Researcher: The target is a carboxymuconolactone decarboxylase family protein from a Holophagales bacterium.

Its sequence: MARLPYLDVDDLAPEDQRLLDPPLNLFRVLAYCPEGARAFGRLGLWIRFKTKLDPRLRQMAILRVGAVTRTDYEYSHHIELGRQFGLSDDDIRAVVAGPDDESLTEVERLVVTAADEMTTGLGIGAGTFKALRGHLDEGMMVELTMTLSYYNGVVRMLNSLDIDVEPAYERYLEEFPLDR

The starting minibinder, 73 residues long: SKKKKVEKIIELARAALGNGKAPVSYQDLVDMMKGLGPELQKLLKAYIDALADQLTTKEVDEAYNNVMKKANE

This is the structural model for those sequences.
């Protein structure tokens, strides 16, 4: 249960009501700070909409962050988004299994490893970074780094605010359960 | 129709920028604008940018109204 009361569209000033279109539970709490919610949302939209990084690799990175942290909200939402951006069920299972899964390509394995290093430590390891540079140019490396940093912030925000998974996303937790 | 095409582009942009309900990139939307006049394309890009930049409701509505005024000509 969220640690702050969820806001609804009618609680917001007219200029801010678009923050809840759609009414995602995270934004129903972030809307207590509308300018901050817009700034936060803008970076997330840029990552998902305008980056050059392969959308499949991007979604694998984000999904792995959610899986490692056991953050049901990020995990369930990014199963849906991952499918929409071309992840098969086998891809999702491989990301959840981890970087040693035999079905991952070299670059996919490195992306999952980078997600683990960022999530369990303080950043992508120098060796992993060097290896990724064999596949990704400078711009795409910055995009991957920003993606991993941003979504590590997202999972900490979700857990600190104790944001509930919306009912529409609960089925993904049943379909692709995480070990507890 | 031209108006229906504009409305579909707007629908997809709103879905994509509302946390990925549609897996549509910026370039996909630009490609869908092919065949629309250059002014209508500029107005649609301005609308998409207003959504992506998280502008206020007033600013987004103004961009939407500019598109629809031109589409109705």
């Amino acid at each position: 249960m969220a640690r702050l009361p969820y806001l609804d569209v009618d609680d917001l000033a007219p200029e801010d009501q678009r923050l809840l279109d759609p009414p995602l539970n995270l934004f129903r709490v972030l809307a207590y700070c509308p300018e901050g919610a817009r700034a936060f949302g803008r970076l997330g939209l840029w990552i998902r909409f305008k980056t050059k990084l392969d959308p499949r690799l991007r979604q694998m990175a984000i999904l792995r962050v959610g899986a490692v942290t056991r953050t049901d909200y990020e995990y369930s939402h990014h199963i849906e988004l991952g499918r929409q951006f071309g992840l098969s069920d086998d891809d999702i299972r491989a990301v959840v299994a981890g970087p040693d899964d035999e079905s991952l390509t070299e670059v996919e394995r490195l992306v999952v490893t980078a997600a683990d290093e960022m999530t369990t430590g303080l950043g992508i390891g120098a060796g992993t970074f060097k290896a990724l540079r064999g596949h990704l140019d400078e711009g795409m490396m910055v995009e991957l780094t920003m993606t991993l940093s941003y979504y590590n912030g997202v999972v900490r925000m979700l857990n600190s605010l104790d944001i509930d998974v919306e009912p529409a996303y609960e089925r993904y937790l049943e379909e692709f359960p995480l070990d507890r | 129709s031209k108006k229906k095409k504009v409305e579909k582009i707007i629908e997809l942009a709103r879905a994509a920028l509302g946390n990925g309900k549609a897996p549509v990139s910026y370039q996909d939307l630009v490609d869908m604008m092919k065949g629309l006049g250059p002014e209508l394309q500029k107005l649609l890009k301005a609308y998409i940018d207003a959504l992506a930049d998280q502008l206020t409701t007033k600013e987004v509505d103004e961009a939407y109204n500019n598109v629809m005024k031109k589409a109705n000509e």

What is the site like?

Modeller: It is mostly helical, mixing hydrophobic target residues such as L45, F49 and F85 with charged ones such as R18, D21, R38, R42 and K50. Every structure here, and every gain, loss or tie, is computed rather than measured.

Researcher: With the starting binder as the parent sequence, are Q54D and V60Q tolerated together without loss of affinity?

Modeller: No, predicted affinity drops. In the parent sequence, loop residue Q54 lies against target R38, R42 and L45, and V60 in helix 4 meets target R18. This design has no reliable placement on the target, so contacts cannot explain the loss.

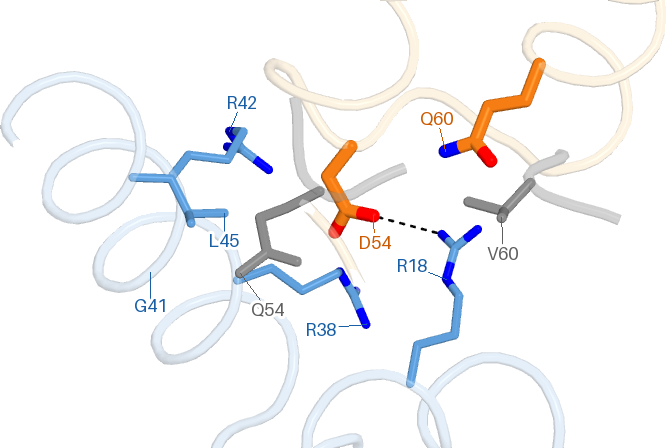
Q54D and V60Q near target R18, R38, R42 and L45, with old side chains gray, new ones orange and target residues blue. The close-ups each come from a single predicted structure, whose polar contacts are dashed; only those that persist from model to model count as bonds in the text.

Researcher: What happens to affinity when Q54M and L55K are introduced?

Modeller: Predicted affinity rises, and this becomes the parent sequence. Binder M54 keeps glutamine's neighbours, adds target G41 and makes a backbone hydrogen bond to target R38. Binder K55 only grazes the target, where leucine had no lasting contact. Flexible, nonpolar methionine may suit target L45 and the arginine stems, though neither edit is isolated.

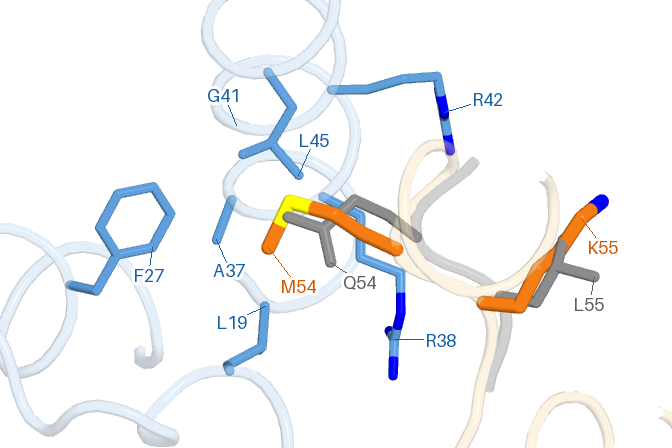
Q54M and L55K with target R38, G41, R42 and L45.

Researcher: How does D53N fare against the parent sequence?

Modeller: It is predicted to fare worse. In helix 3, both residues rest against target R42 and make a backbone hydrogen bond to it. Losing a negative charge beside that arginine is a plausible cause.

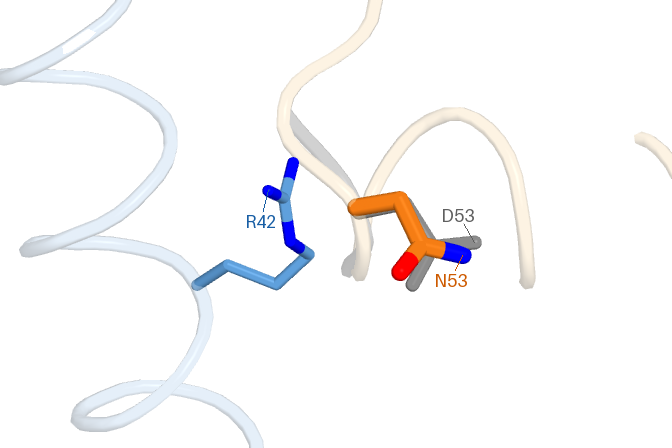
D53N beside target R42.

Researcher: Would you expect L29E to help the binder engage?

Modeller: No, it is expected to hinder engagement severely. L29 in helix 2 sits against target F49, and with glutamate the binder cannot be placed reliably. A carboxylate is probably costly to bury against an aromatic ring.

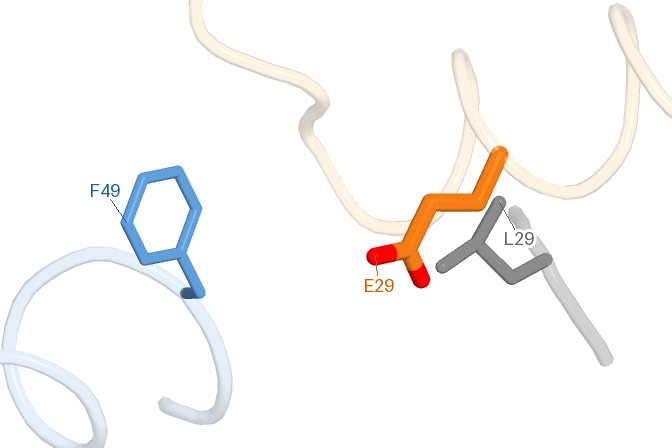
L29E beside target F49.

Researcher: Does S25D weaken or strengthen binding?

Modeller: Neither; predicted binding is about steady, so the edit is not kept. Both small, polar residues only brush target F49 from this loop position. Elsewhere, binder R14 gains a salt bridge to target D21 but approaches the like-charged target R18.

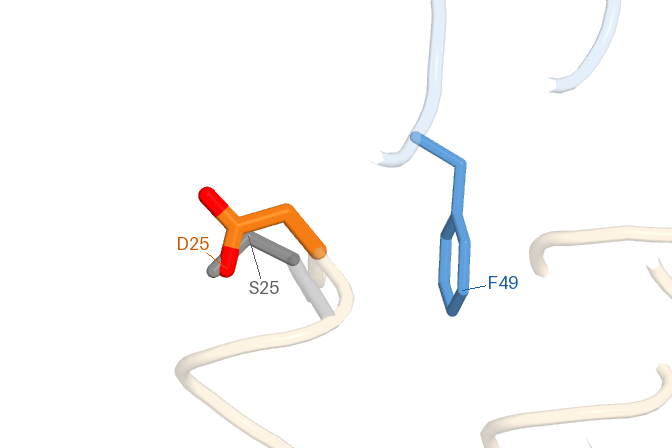
S25D near target F49.

Researcher: Are M54Q and K55E tolerated?

Modeller: No, modelled affinity falls. Restoring glutamine gives up the contact with target G41 and the hydrogen bond to target R38, although binder E55 gains a backbone hydrogen bond to target R18. This fits a preference for methionine without proving it.

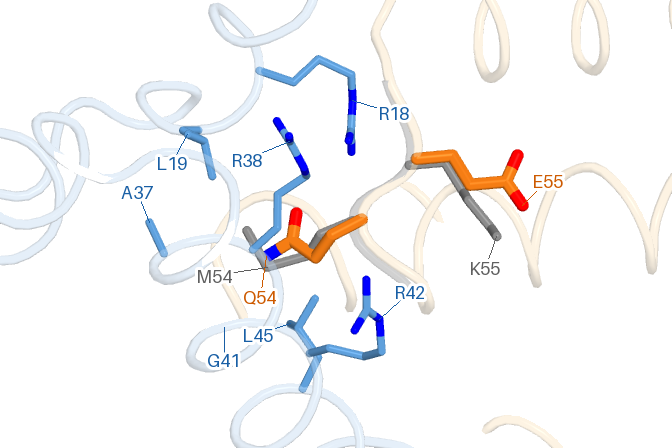
M54Q and K55E with target R18, R38, G41, R42 and L45.

Researcher: What happens to affinity with K21R and L51K?

Modeller: Computed affinity holds roughly steady, and the parent sequence stays. Binder K21, in a loop, has a salt bridge to target E80 and a backbone hydrogen bond to target Q84; arginine loses both. In helix 3, K51 brings positive charge near target R18, which gains a salt bridge from binder D61. These changes may offset each other.

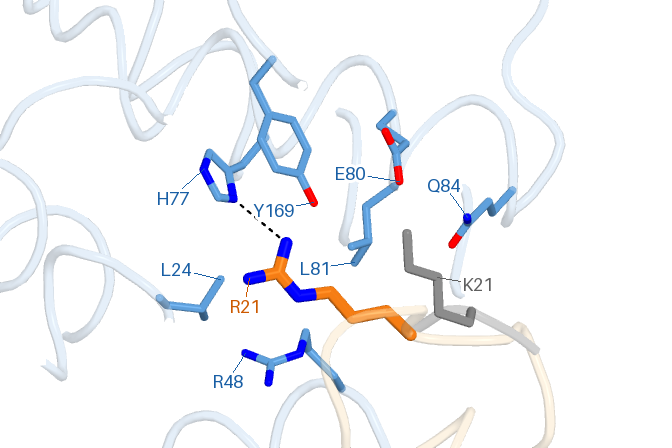
K21R with target H77, E80, L81 and Q84.

Researcher: How does the D49F design compare?

Modeller: It fares worse in the predictions. Binder D49, in helix 3, forms a salt bridge with target K50. Phenylalanine still leans on that lysine, but nonpolar contact apparently cannot replace the charge pairing.

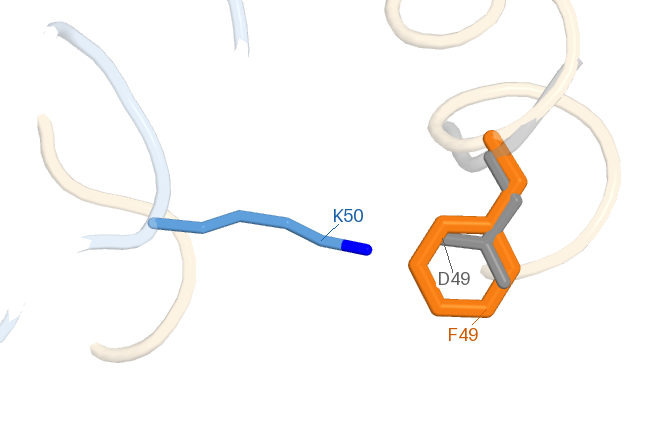
D49F beside target K50.

Researcher: Would you expect S25P with L29M to help?

Modeller: No, the pair is predicted to hinder engagement. Binder P25 skims target F49 as serine did, and M29 retains leucine's contact with that ring. Binder D53 stops resting against target R42, but that also happens in neutral designs, so the contacts offer no clear explanation.

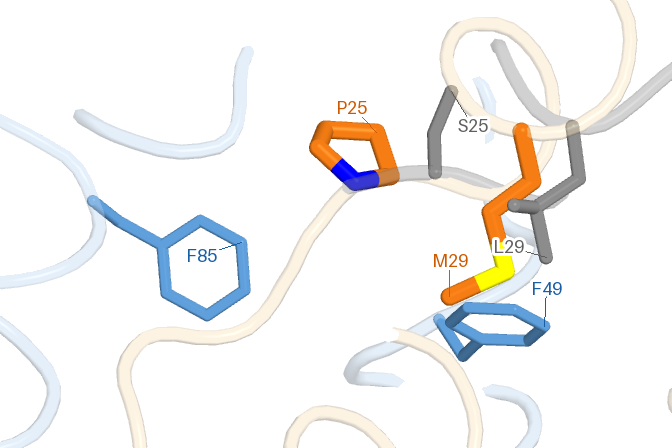
S25P and L29M with target F49 and F85.

Researcher: Does S25L weaken or strengthen binding?

Modeller: It strengthens predicted binding and joins the parent sequence. Serine hardly reaches target F49, whereas leucine settles against both F49 and F85 of the target. Its branched hydrocarbon side chain likely covers aromatic surface that serine, aspartate and proline leave open.

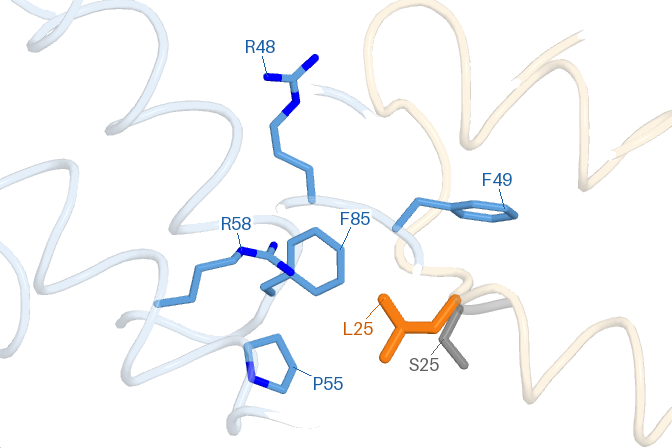
S25L with target F49, P55 and F85.

Researcher: Are Y26F and I48R tolerated together?

Modeller: No, predicted affinity falls sharply. In helix 2, F26 stays against target F49 and K50 but loses tyrosine's backbone hydrogen bond to F49. In helix 3, I48 touches that same ring, while arginine finds no stable partner. Binder A16 and L29 also lose the ring. The hydrophobic cluster seems disrupted, though either edit could be responsible.

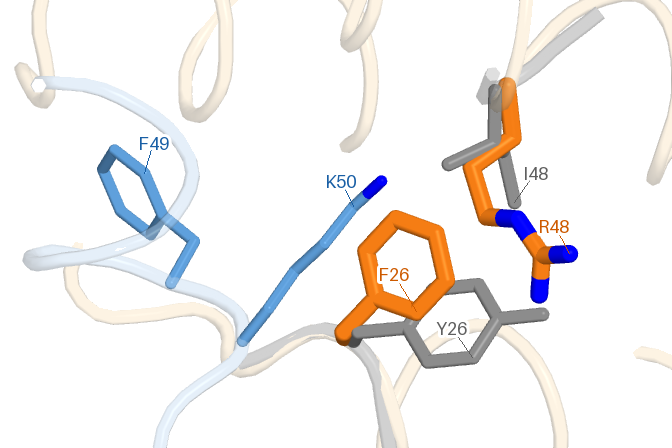
Y26F and I48R with target F49 and K50.

Researcher: What happens to affinity when T57W is introduced?

Modeller: Modelled affinity rises, and the edit is carried forward. In helix 4, threonine's hydrogen bonds to the backbone of target P14 and E15 give way to an indole lying against target R18 and D21, with a hydrogen bond to D21. Binder A50 and L51 gain backbone hydrogen bonds to target R18, while binder V60 loses touch with it. A broad aromatic face plausibly suits that arginine.

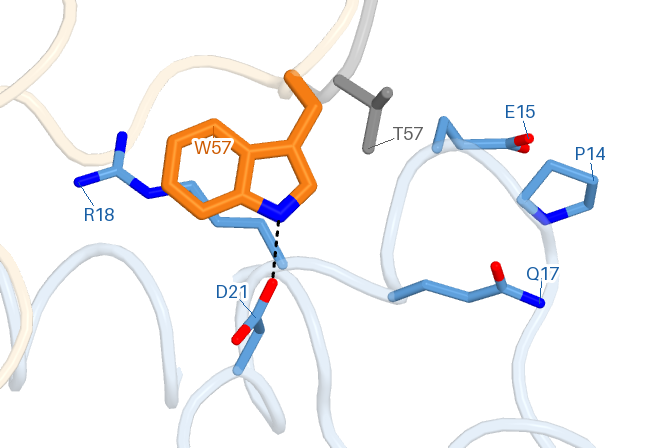
T57W with target P14, E15, R18 and D21.

Researcher: How does W57D fare against this parent sequence?

Modeller: It is predicted to fare worse. Aspartate forms a salt bridge with target R18, but contact with target D21 disappears, as do the backbone hydrogen bonds from binder A50 and L51. One charge pair seems worth less than the arrangement around tryptophan.

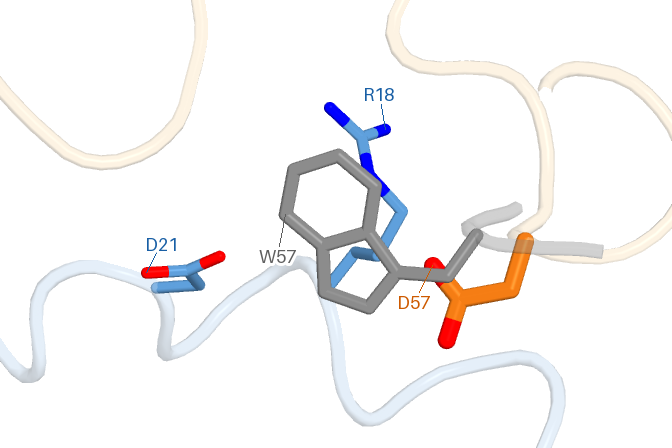
W57D with target R18 and D21.

Researcher: Would you expect P23K with L25F to help?

Modeller: No, predicted engagement is far poorer. In the binder loop, K23 keeps proline's contacts with target Q84 and F85. Binder F25 still meets target F49 but trades target P55 and F85 for T51. Lost proline rigidity or an ill-fitting ring could be responsible; the pair does not separate them.

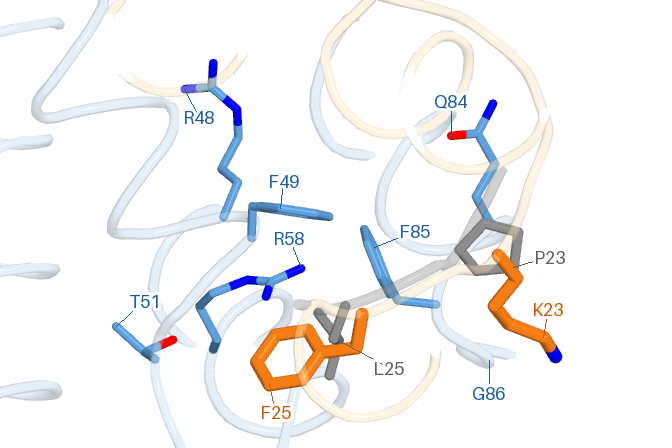
P23K and L25F with target F49, T51, Q84 and F85.

Researcher: Does L17S weaken or strengthen binding?

Modeller: It weakens computed binding. L17 in helix 1 nestles against target L45 and F49, while serine loses F49 and scarcely reaches L45. It is probably too short and polar to cover this patch.

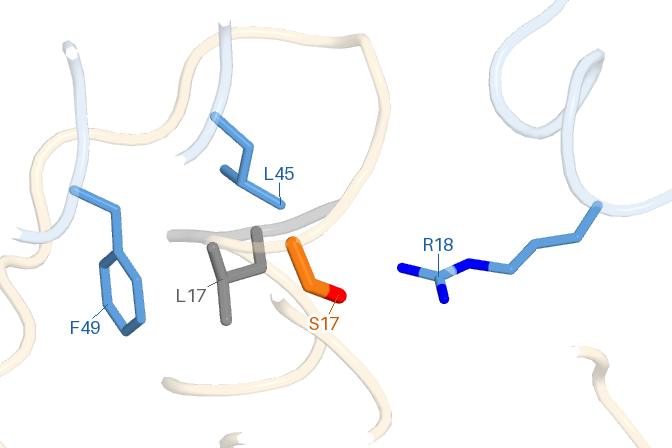
L17S with target R18, L45 and F49.

Researcher: Which design is best overall?

Modeller: The one carrying S25L, Q54M, L55K and T57W. It is predicted to be far better than the start, with a confidently modelled interface.

Its sequence: SKKKKVEKIIELARAALGNGKAPVLYQDLVDMMKGLGPELQKLLKAYIDALADMKTWKEVDEAYNNVMKKANE

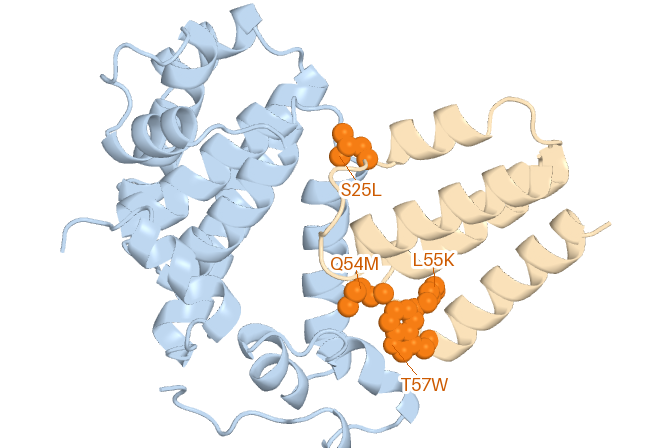
The final complex, with the target pale blue, the binder pale orange and side chains that differ from the start as orange spheres.

Researcher: What does this target want from a binder?

Modeller: The predictions favor a hydrophobic enclosure for target F49, built from binder A16, L17, L25, Y26, L29 and I48, with L25 and P23 extending onto target F85. They favor tryptophan at binder position 57, against target R18 and D21, and aspartates at binder positions 49 and 53, beside target K50 and R42. Methionine at binder position 54 appears to suit the target surface from R38 to L45, though it is only seen alongside binder K55.

They disfavor putting charged or small polar residues in place of the leucines around target F49, removing either aspartate's charge, or exchanging the tryptophan for a salt bridge.